Researcher: The target is a nucleotidyltransferase family protein from Cyanophyceae, possibly a single domain of it. The site spans a largely hydrophobic helical face and neighbouring strands and loops, and the binder is a nanobody.

Target: MNRQEILHKITTHQSQLEALGIKSLELFGSVAKNNTHINSDIDLLAEFSQPISLFQFIRIKLYLQDILGHPVDLGTREALKENLRQPILQELIRVF

Starting nanobody: QVQLAESGGGLVQPGGSLRLSCSASGGINSNMIMGWYRQAPGKQRELVASIVMSKFGVTNYADSVKGRFTISRDNVEKRVYLEMNNLKPEDTAVYYCNAEDFRGQYWGQGTQVTVSS

Folding the sequences together gives this model.
Amino acid sequence: MNRQEILHKITTHQSQLEALGIKSLELFGSVAKNNTHINSDIDLLAEFSQPISLFQFIRIKLYLQDILGHPVDLGTREALKENLRQPILQELIRVF
Amino acid sequence: QVQLAESGGGLVQPGGSLRLSCSASGGINSNMIMGWYRQAPGKQRELVASIVMSKFGVTNYADSVKGRFTISRDNVEKRVYLEMNNLKPEDTAVYYCNAEDFRGQYWGQGTQVTVSS
């Protein structure tokens, strides 16, 4: 699945994702660089409208995996290690 | 199935530090949450800190421990740590390792942490 297909599928489900508590989603990693191969995971960074439980976080991760049909690595800015934060923030592609 | 073993509890002076460790055996996967709860005498068991076992370890902390405690995990082993700094007498409790998914919770036996002069 290429970058354009991923962006389209997520945008098609934007209302449901917002209803689950997502304020914004950004794509990063190999898919954002359009440098994927069959086994690349989809790296997404989420911001939430309000604090959520880790169960809700897992539910959202699983929902994204279901609509994309591919493994998803979901994170937040706070979960990024300090030395990796700036490079990742420079490569983000806003999905919504 | 999932079995949890805690270590690292003990007696420490106020302002001191301790590191708790929890090892998990059995079917821990990336959709599970591991963490620490504590129970002081006469109180209900309360969440201290938790972490998602996925690639990006998203965490949650009780307000009473934010800035003093840090939960982390071993990227290779199914092991979780609680770094406790600037310990206060109010942190005295039995600390329990927890693992959780859609089916339920798994608990360790607990380790005593005592903060006293």

Modeller: Structures and binding effects alike are computed from modelled interfaces, not measured. Numbering runs sequentially along each chain, without an antibody scheme. Replaced residues are always the binder's, and the residues they contact are the target's.

Researcher: Phe56 in CDR2 packs against target Phe28, Asp73, Leu74, Gly75 and Leu80, while Asp101 in CDR3 grazes Phe55. Do Phe56 to Gln and Asp101 to Trp push predicted affinity up or down?

Modeller: Far down, with no reliable pose. Losing a ring with so many partners is a plausible cause, though Trp101 may contribute.

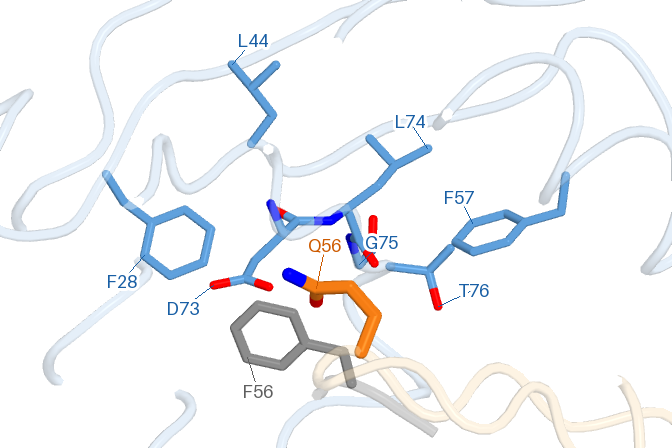
Phe56 to Gln, overlaid on the earlier pose near Phe28, Asp73 and Leu74, with the old side chain gray, the new orange and target residues blue. Throughout, dashed lines are the polar contacts of just the one model drawn; the text follows the consensus of the predictions, so the two can differ.

Researcher: Ile33 in CDR1 contacts target Leu54 and Phe55; Val52 in CDR2 contacts Leu54, Phe57 and Ile58; Glu100 in CDR3 contacts Phe55. Do Ile33 to Val, Val52 to Ile and Glu100 to Pro improve binding, or are they a liability?

Modeller: A large predicted liability, leaving the pose uncertain. The hydrophobic fit may be exacting, or proline may distort CDR3.

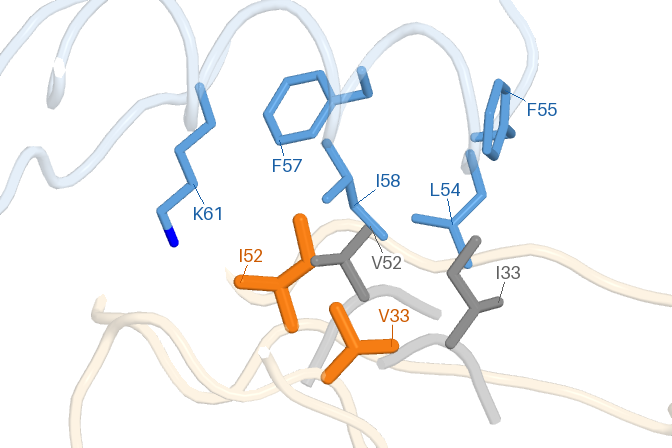
Val52 to Ile and Ile33 to Val, near target Leu54, Phe55 and Ile58.

Researcher: Glu100 rests on target Phe55, Phe102 on Ile58 and Leu62, and Arg103 has no steady partner. Do Glu100 to Pro, Phe102 to Leu and Arg103 to Val disrupt association?

Modeller: Yes, predicted association is weaker, without a dependable pose. Proline's backbone restriction is one suspect among three.

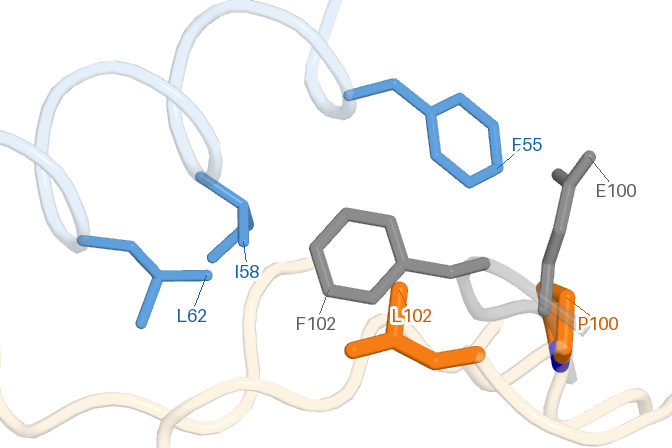
Phe102 to Leu and Glu100 to Pro, near target Phe55, Ile58 and Leu62.

Researcher: I'd welcome your opinion on Phe102 to Leu alone, at that Ile58 and Leu62 contact. Up or down?

Modeller: Neither direction, the predictions suggest, so the start remains the current lead. Leucine settles against target Phe55 and Arg59, apparently trading one contact patch for another. That shifts suspicion for the previous loss toward Pro100 or Val103.

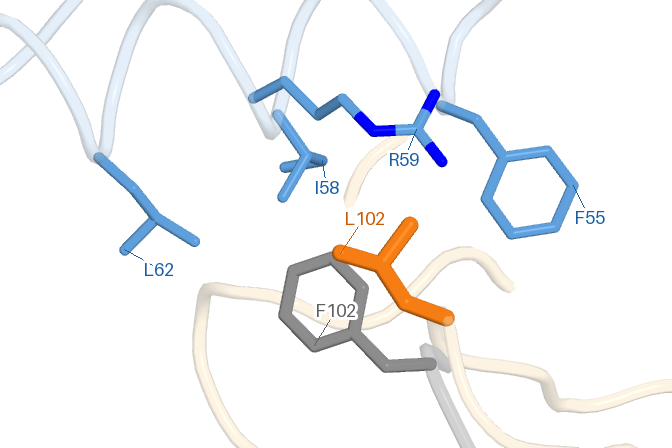
Phe102 to Leu, near target Phe55, Ile58, Arg59 and Leu62.

Researcher: At those same helix contacts, do Glu100 to Val and Phe102 to Ile help or hurt?

Modeller: They hurt predicted binding badly, and no convincing pose emerges. Both branch next to the backbone, which might constrain CDR3.

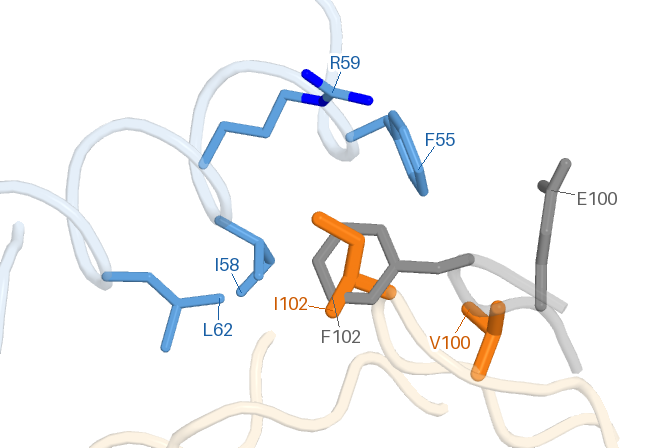
Phe102 to Ile and Glu100 to Val, near target Phe55, Ile58 and Leu62.

Researcher: Phe56 lies against the target's Phe28 and strand, and Val58 in CDR2 touches Phe57. Do Phe56 to His and Val58 to Phe disrupt association?

Modeller: Yes, severely in the predictions, with the pose unresolved. Histidine may be too polar, or phenylalanine too bulky.

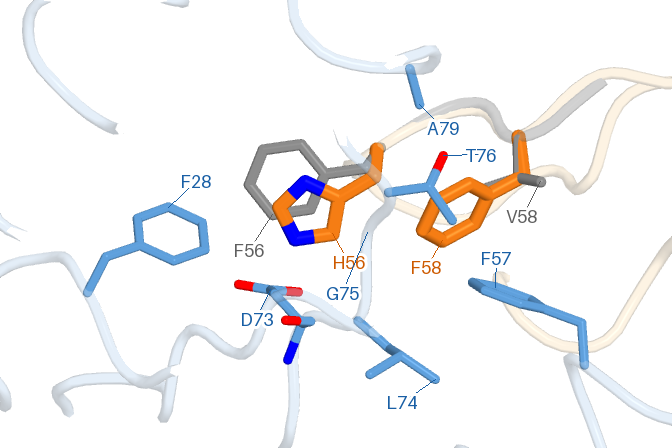
Phe56 to His and Val58 to Phe, overlaid on the earlier pose near target Phe28, Phe57 and Leu74.

Researcher: Asn31 in CDR1 hydrogen-bonds to target Lys61; in CDR2, Gly57 brushes Ala79 and Thr59 brushes Leu54. Which way do Asn31 to Leu, Gly57 to His and Thr59 to Lys move affinity?

Modeller: Sharply down, as modelled, with no trustworthy pose. Leucine's side chain cannot keep that hydrogen bond, but any of the three could matter.

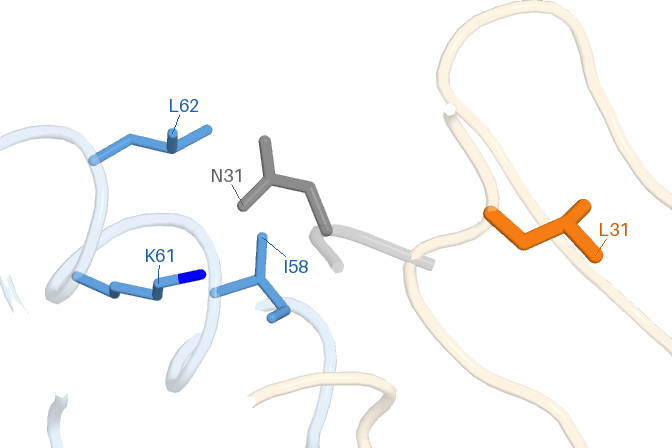
Asn31 to Leu, overlaid on the earlier pose near target Ile58, Lys61 and Leu62.

Researcher: Take Phe56 again, on the target strand, and Gly57 beside Ala79. Are Phe56 to Val and Gly57 to Trp an improvement or a liability?

Modeller: A major predicted liability, without a settled pose. Valine probably cannot cover the ring's footprint, though tryptophan's part isn't isolated.

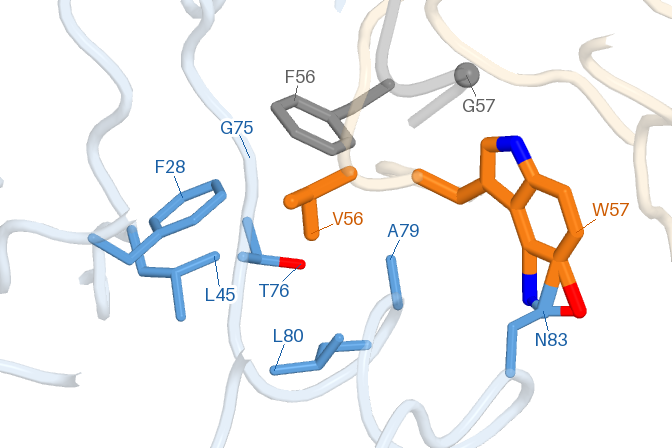
Phe56 to Val and Gly57 to Trp, near target Phe28, Ala79 and Leu80.

Researcher: Ser50 in CDR2 only skims target Leu54. Does Ser50 to Ala disrupt association?

Modeller: No, predicted association is promoted, and this becomes the current lead. The contact stays marginal, so it explains little; shedding a hydroxyl beside a hydrophobic residue may help.

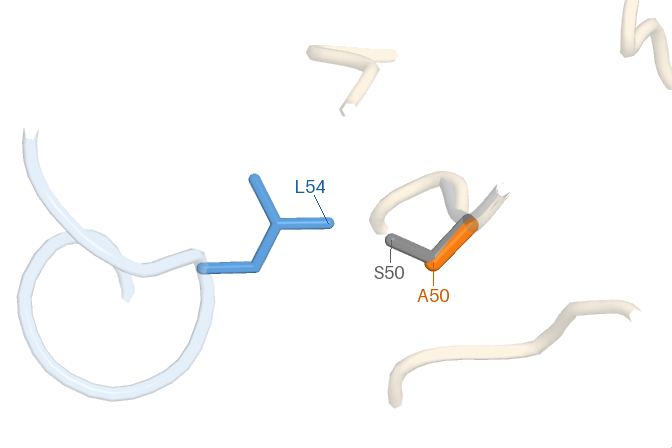
Ser50 to Ala, beside target Leu54.

Researcher: Asn31 bonds to target Lys61, Phe56 covers the strand, and Asp101 grazes Phe55. Do Asn31 to Glu, Phe56 to Tyr and Asp101 to Glu raise or lower affinity?

Modeller: Predicted affinity is about level, so they aren't kept. Glu31 forms a salt bridge with target Lys61 and packs against Ile58 and Leu62. Tyr56 retains the ring contacts and hydrogen-bonds to Asp43, while Glu101 stays peripheral. The cost of shedding water from polar groups may offset the new bonds.

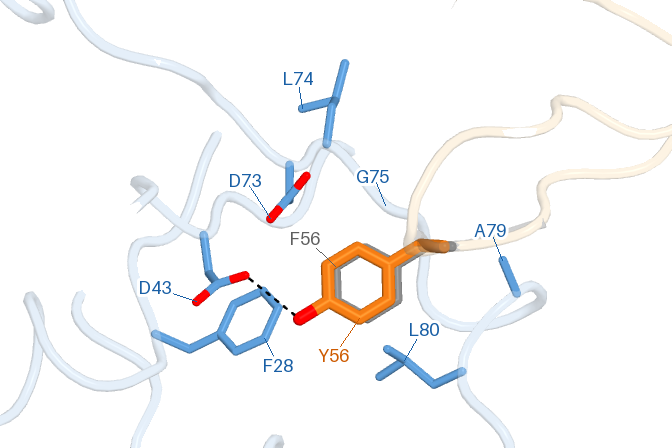
Phe56 to Tyr, near target Phe28, Asp43 and Asp73.

Researcher: Gly57 hardly reaches target Ala79. Does Gly57 to Ile alone improve binding, or is it a liability?

Modeller: It's a severe predicted liability, and the pose becomes uncertain. The loop may tolerate branching next to its backbone poorly.

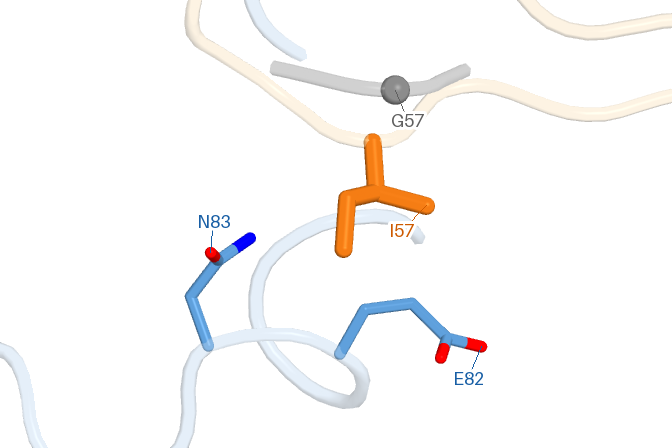
Gly57 to Ile, near target Glu82 and Asn83.

Researcher: In the current lead, Phe56 covers the target strand, Gly57 borders Ala79, and Phe102 leans on Phe55. Do Phe56 to Tyr, Gly57 to Trp and Phe102 to Leu disrupt association?

Modeller: No, computed association improves, and all three enter the current lead. Tyr56 adds its bond to target Asp43, Trp57 only brushes Ala79, and Leu102 keeps Phe55. Binder Ser30 gains a backbone hydrogen bond to Lys61 and Asn31 reaches Leu62, although binder Lys55 loses its salt bridge to Asp73. No single replacement earns the credit, but position 57 evidently can accept bulk.

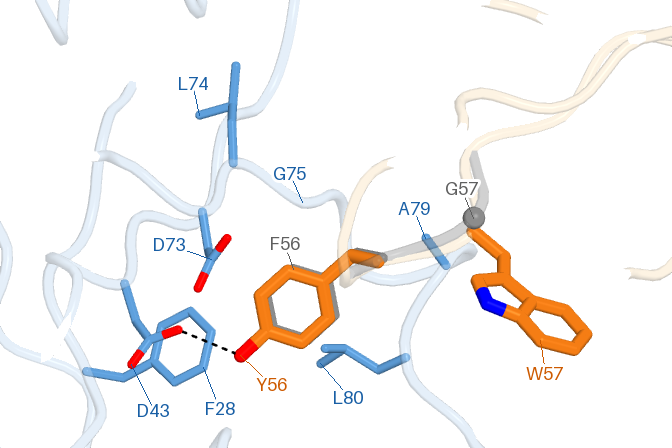
Phe56 to Tyr and Gly57 to Trp, near target Phe28, Asp43 and Ala79.

Researcher: Ser30 in CDR1 now has that backbone bond to target Lys61. Does Ser30 to Tyr send affinity up or down?

Modeller: Down, by prediction. The bond survives, so the contacts don't explain the loss.

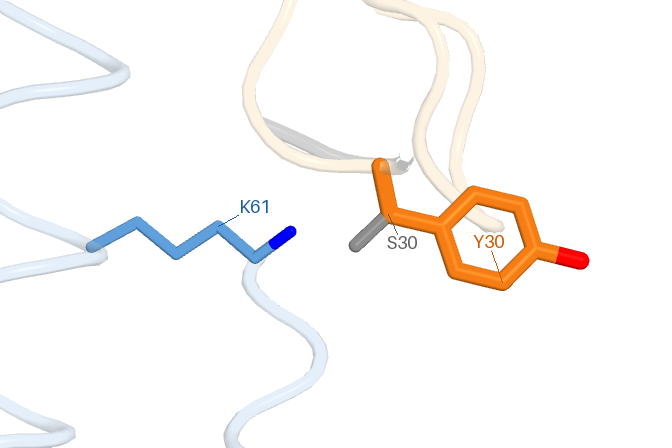
Ser30 to Tyr, beside target Lys61.

Researcher: Ser54 in CDR2 lightly touches target Lys61 and Leu74, and Gly104 in CDR3 has no steady contact. Do Ser54 to Gly and Gly104 to Thr help or hinder?

Modeller: They improve predicted binding, and both join the current lead. Gly54 grazes only Lys61, Thr104 still has no steady partner, and Leu102 gains target Ile58. I infer an indirect effect on loop shape, from either or both.

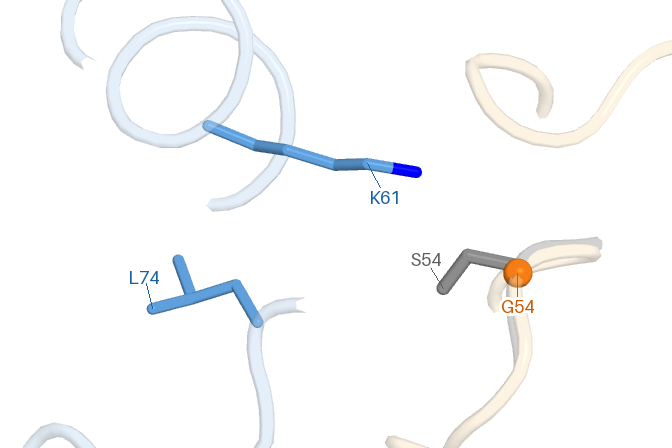
Ser54 to Gly, near target Lys61 and Leu74.

Researcher: Ile33 now packs against target Leu54, Phe55 and Ile58, Asp101 skims Phe55, and Leu102 spans Phe55, Ile58, Arg59 and Leu62. Do Ile33 to Leu, Asp101 to Asn and Leu102 to Ile disrupt association?

Modeller: Yes, the predicted disruption is large, with no reliable pose. Two replacements merely swap isomers, so shape may matter as much as hydrophobicity, though Asn101 isn't excluded.

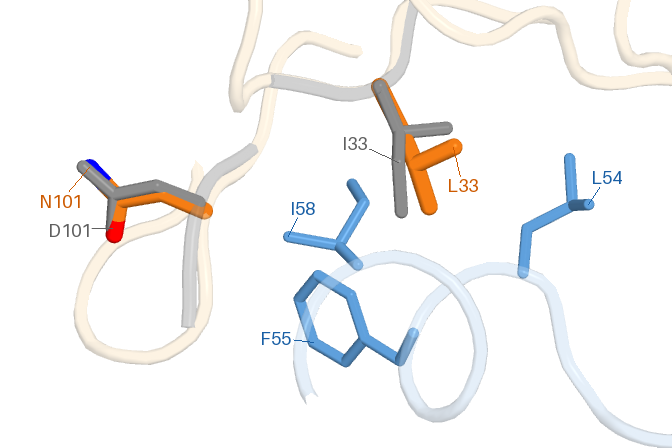
Ile33 to Leu and Asp101 to Asn, near target Leu54, Phe55 and Ile58.

Researcher: Ser30 holds target Lys61 through a backbone bond, and Ile51 in CDR2 scarcely meets Leu54. Up or down for Ser30 to Thr with Ile51 to Trp?

Modeller: Far down in the predictions. Both contacts persist, but Leu102 loses target Ile58. Position 51 usually faces a nanobody's core, so tryptophan might shift the loops; Thr30 could also contribute.

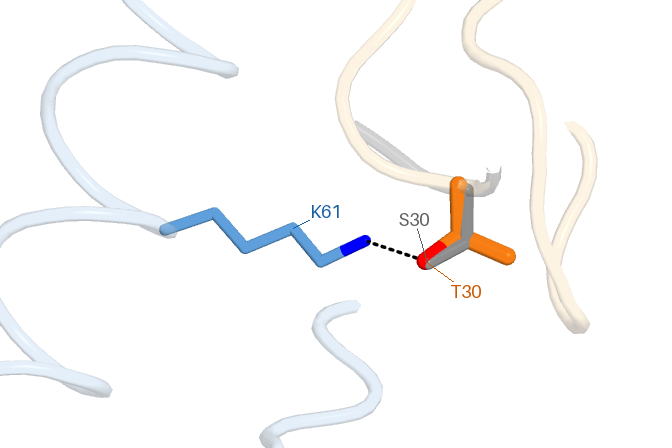
Ser30 to Thr, beside target Lys61.

Researcher: Tyr56 covers the target strand and bonds to Asp43, while Glu100 now just grazes Phe55. Do Tyr56 to Asp and Glu100 to Gln improve binding, or are they a liability?

Modeller: A large predicted liability. Asp56 contacts target Phe57, bridges to Lys61 and bonds to the Leu74 backbone, but sits near the like-charged Asp73. Gln100 packs against Phe55, binder Lys55 swaps target Asp43 for Asp41, and Val58 gains Leu54. Lost ring packing and charge repulsion probably outweigh these gains.

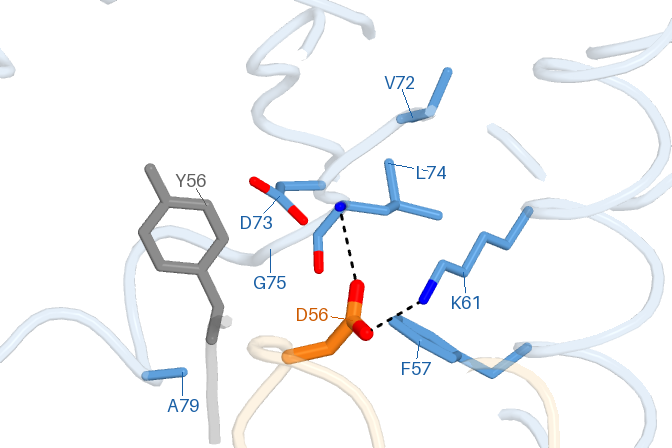
Tyr56 to Asp, near target Phe57, Lys61 and Asp73.

Researcher: Which design is best overall?

Modeller: The one carrying Ser50 to Ala, Ser54 to Gly, Phe56 to Tyr, Gly57 to Trp, Phe102 to Leu and Gly104 to Thr. Its predicted binding is far better than the start's, with a confidently modelled interface.

Sequence: QVQLAESGGGLVQPGGSLRLSCSASGGINSNMIMGWYRQAPGKQRELVAAIVMGKYWVTNYADSVKGRFTISRDNVEKRVYLEMNNLKPEDTAVYYCNAEDLRTQYWGQGTQVTVSS

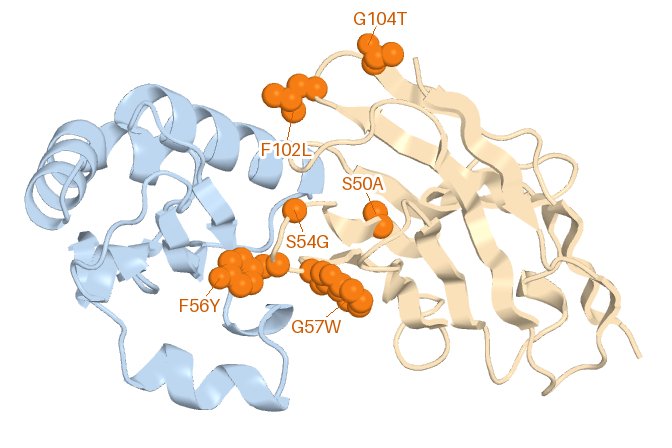
The whole final complex, target pale blue and binder pale orange, with side chains differing from the start as orange spheres.

Researcher: What does this target want from a binder?

Modeller: The predictions favor Tyr or Phe at binder position 56, against target Phe28, Leu80 and the strand. They favor hydrophobic Ile33, Val52, Val58 and Leu102 along the target helix from Leu54 to Leu62, with framework Asn60 also on Leu54 and small Ala50 nearby. Polar anchors complete the interface: Ser30 and Asn31 bond to target Lys61, and Lys55 and Tyr56 to Asp43.

They disfavor Ile57 and Tyr30, each tested alone. On the weaker evidence of combined replacements, avoid small or strongly polar residues at 56, Ile at 102, Trp at 51, and replacing Ile33 or Glu100.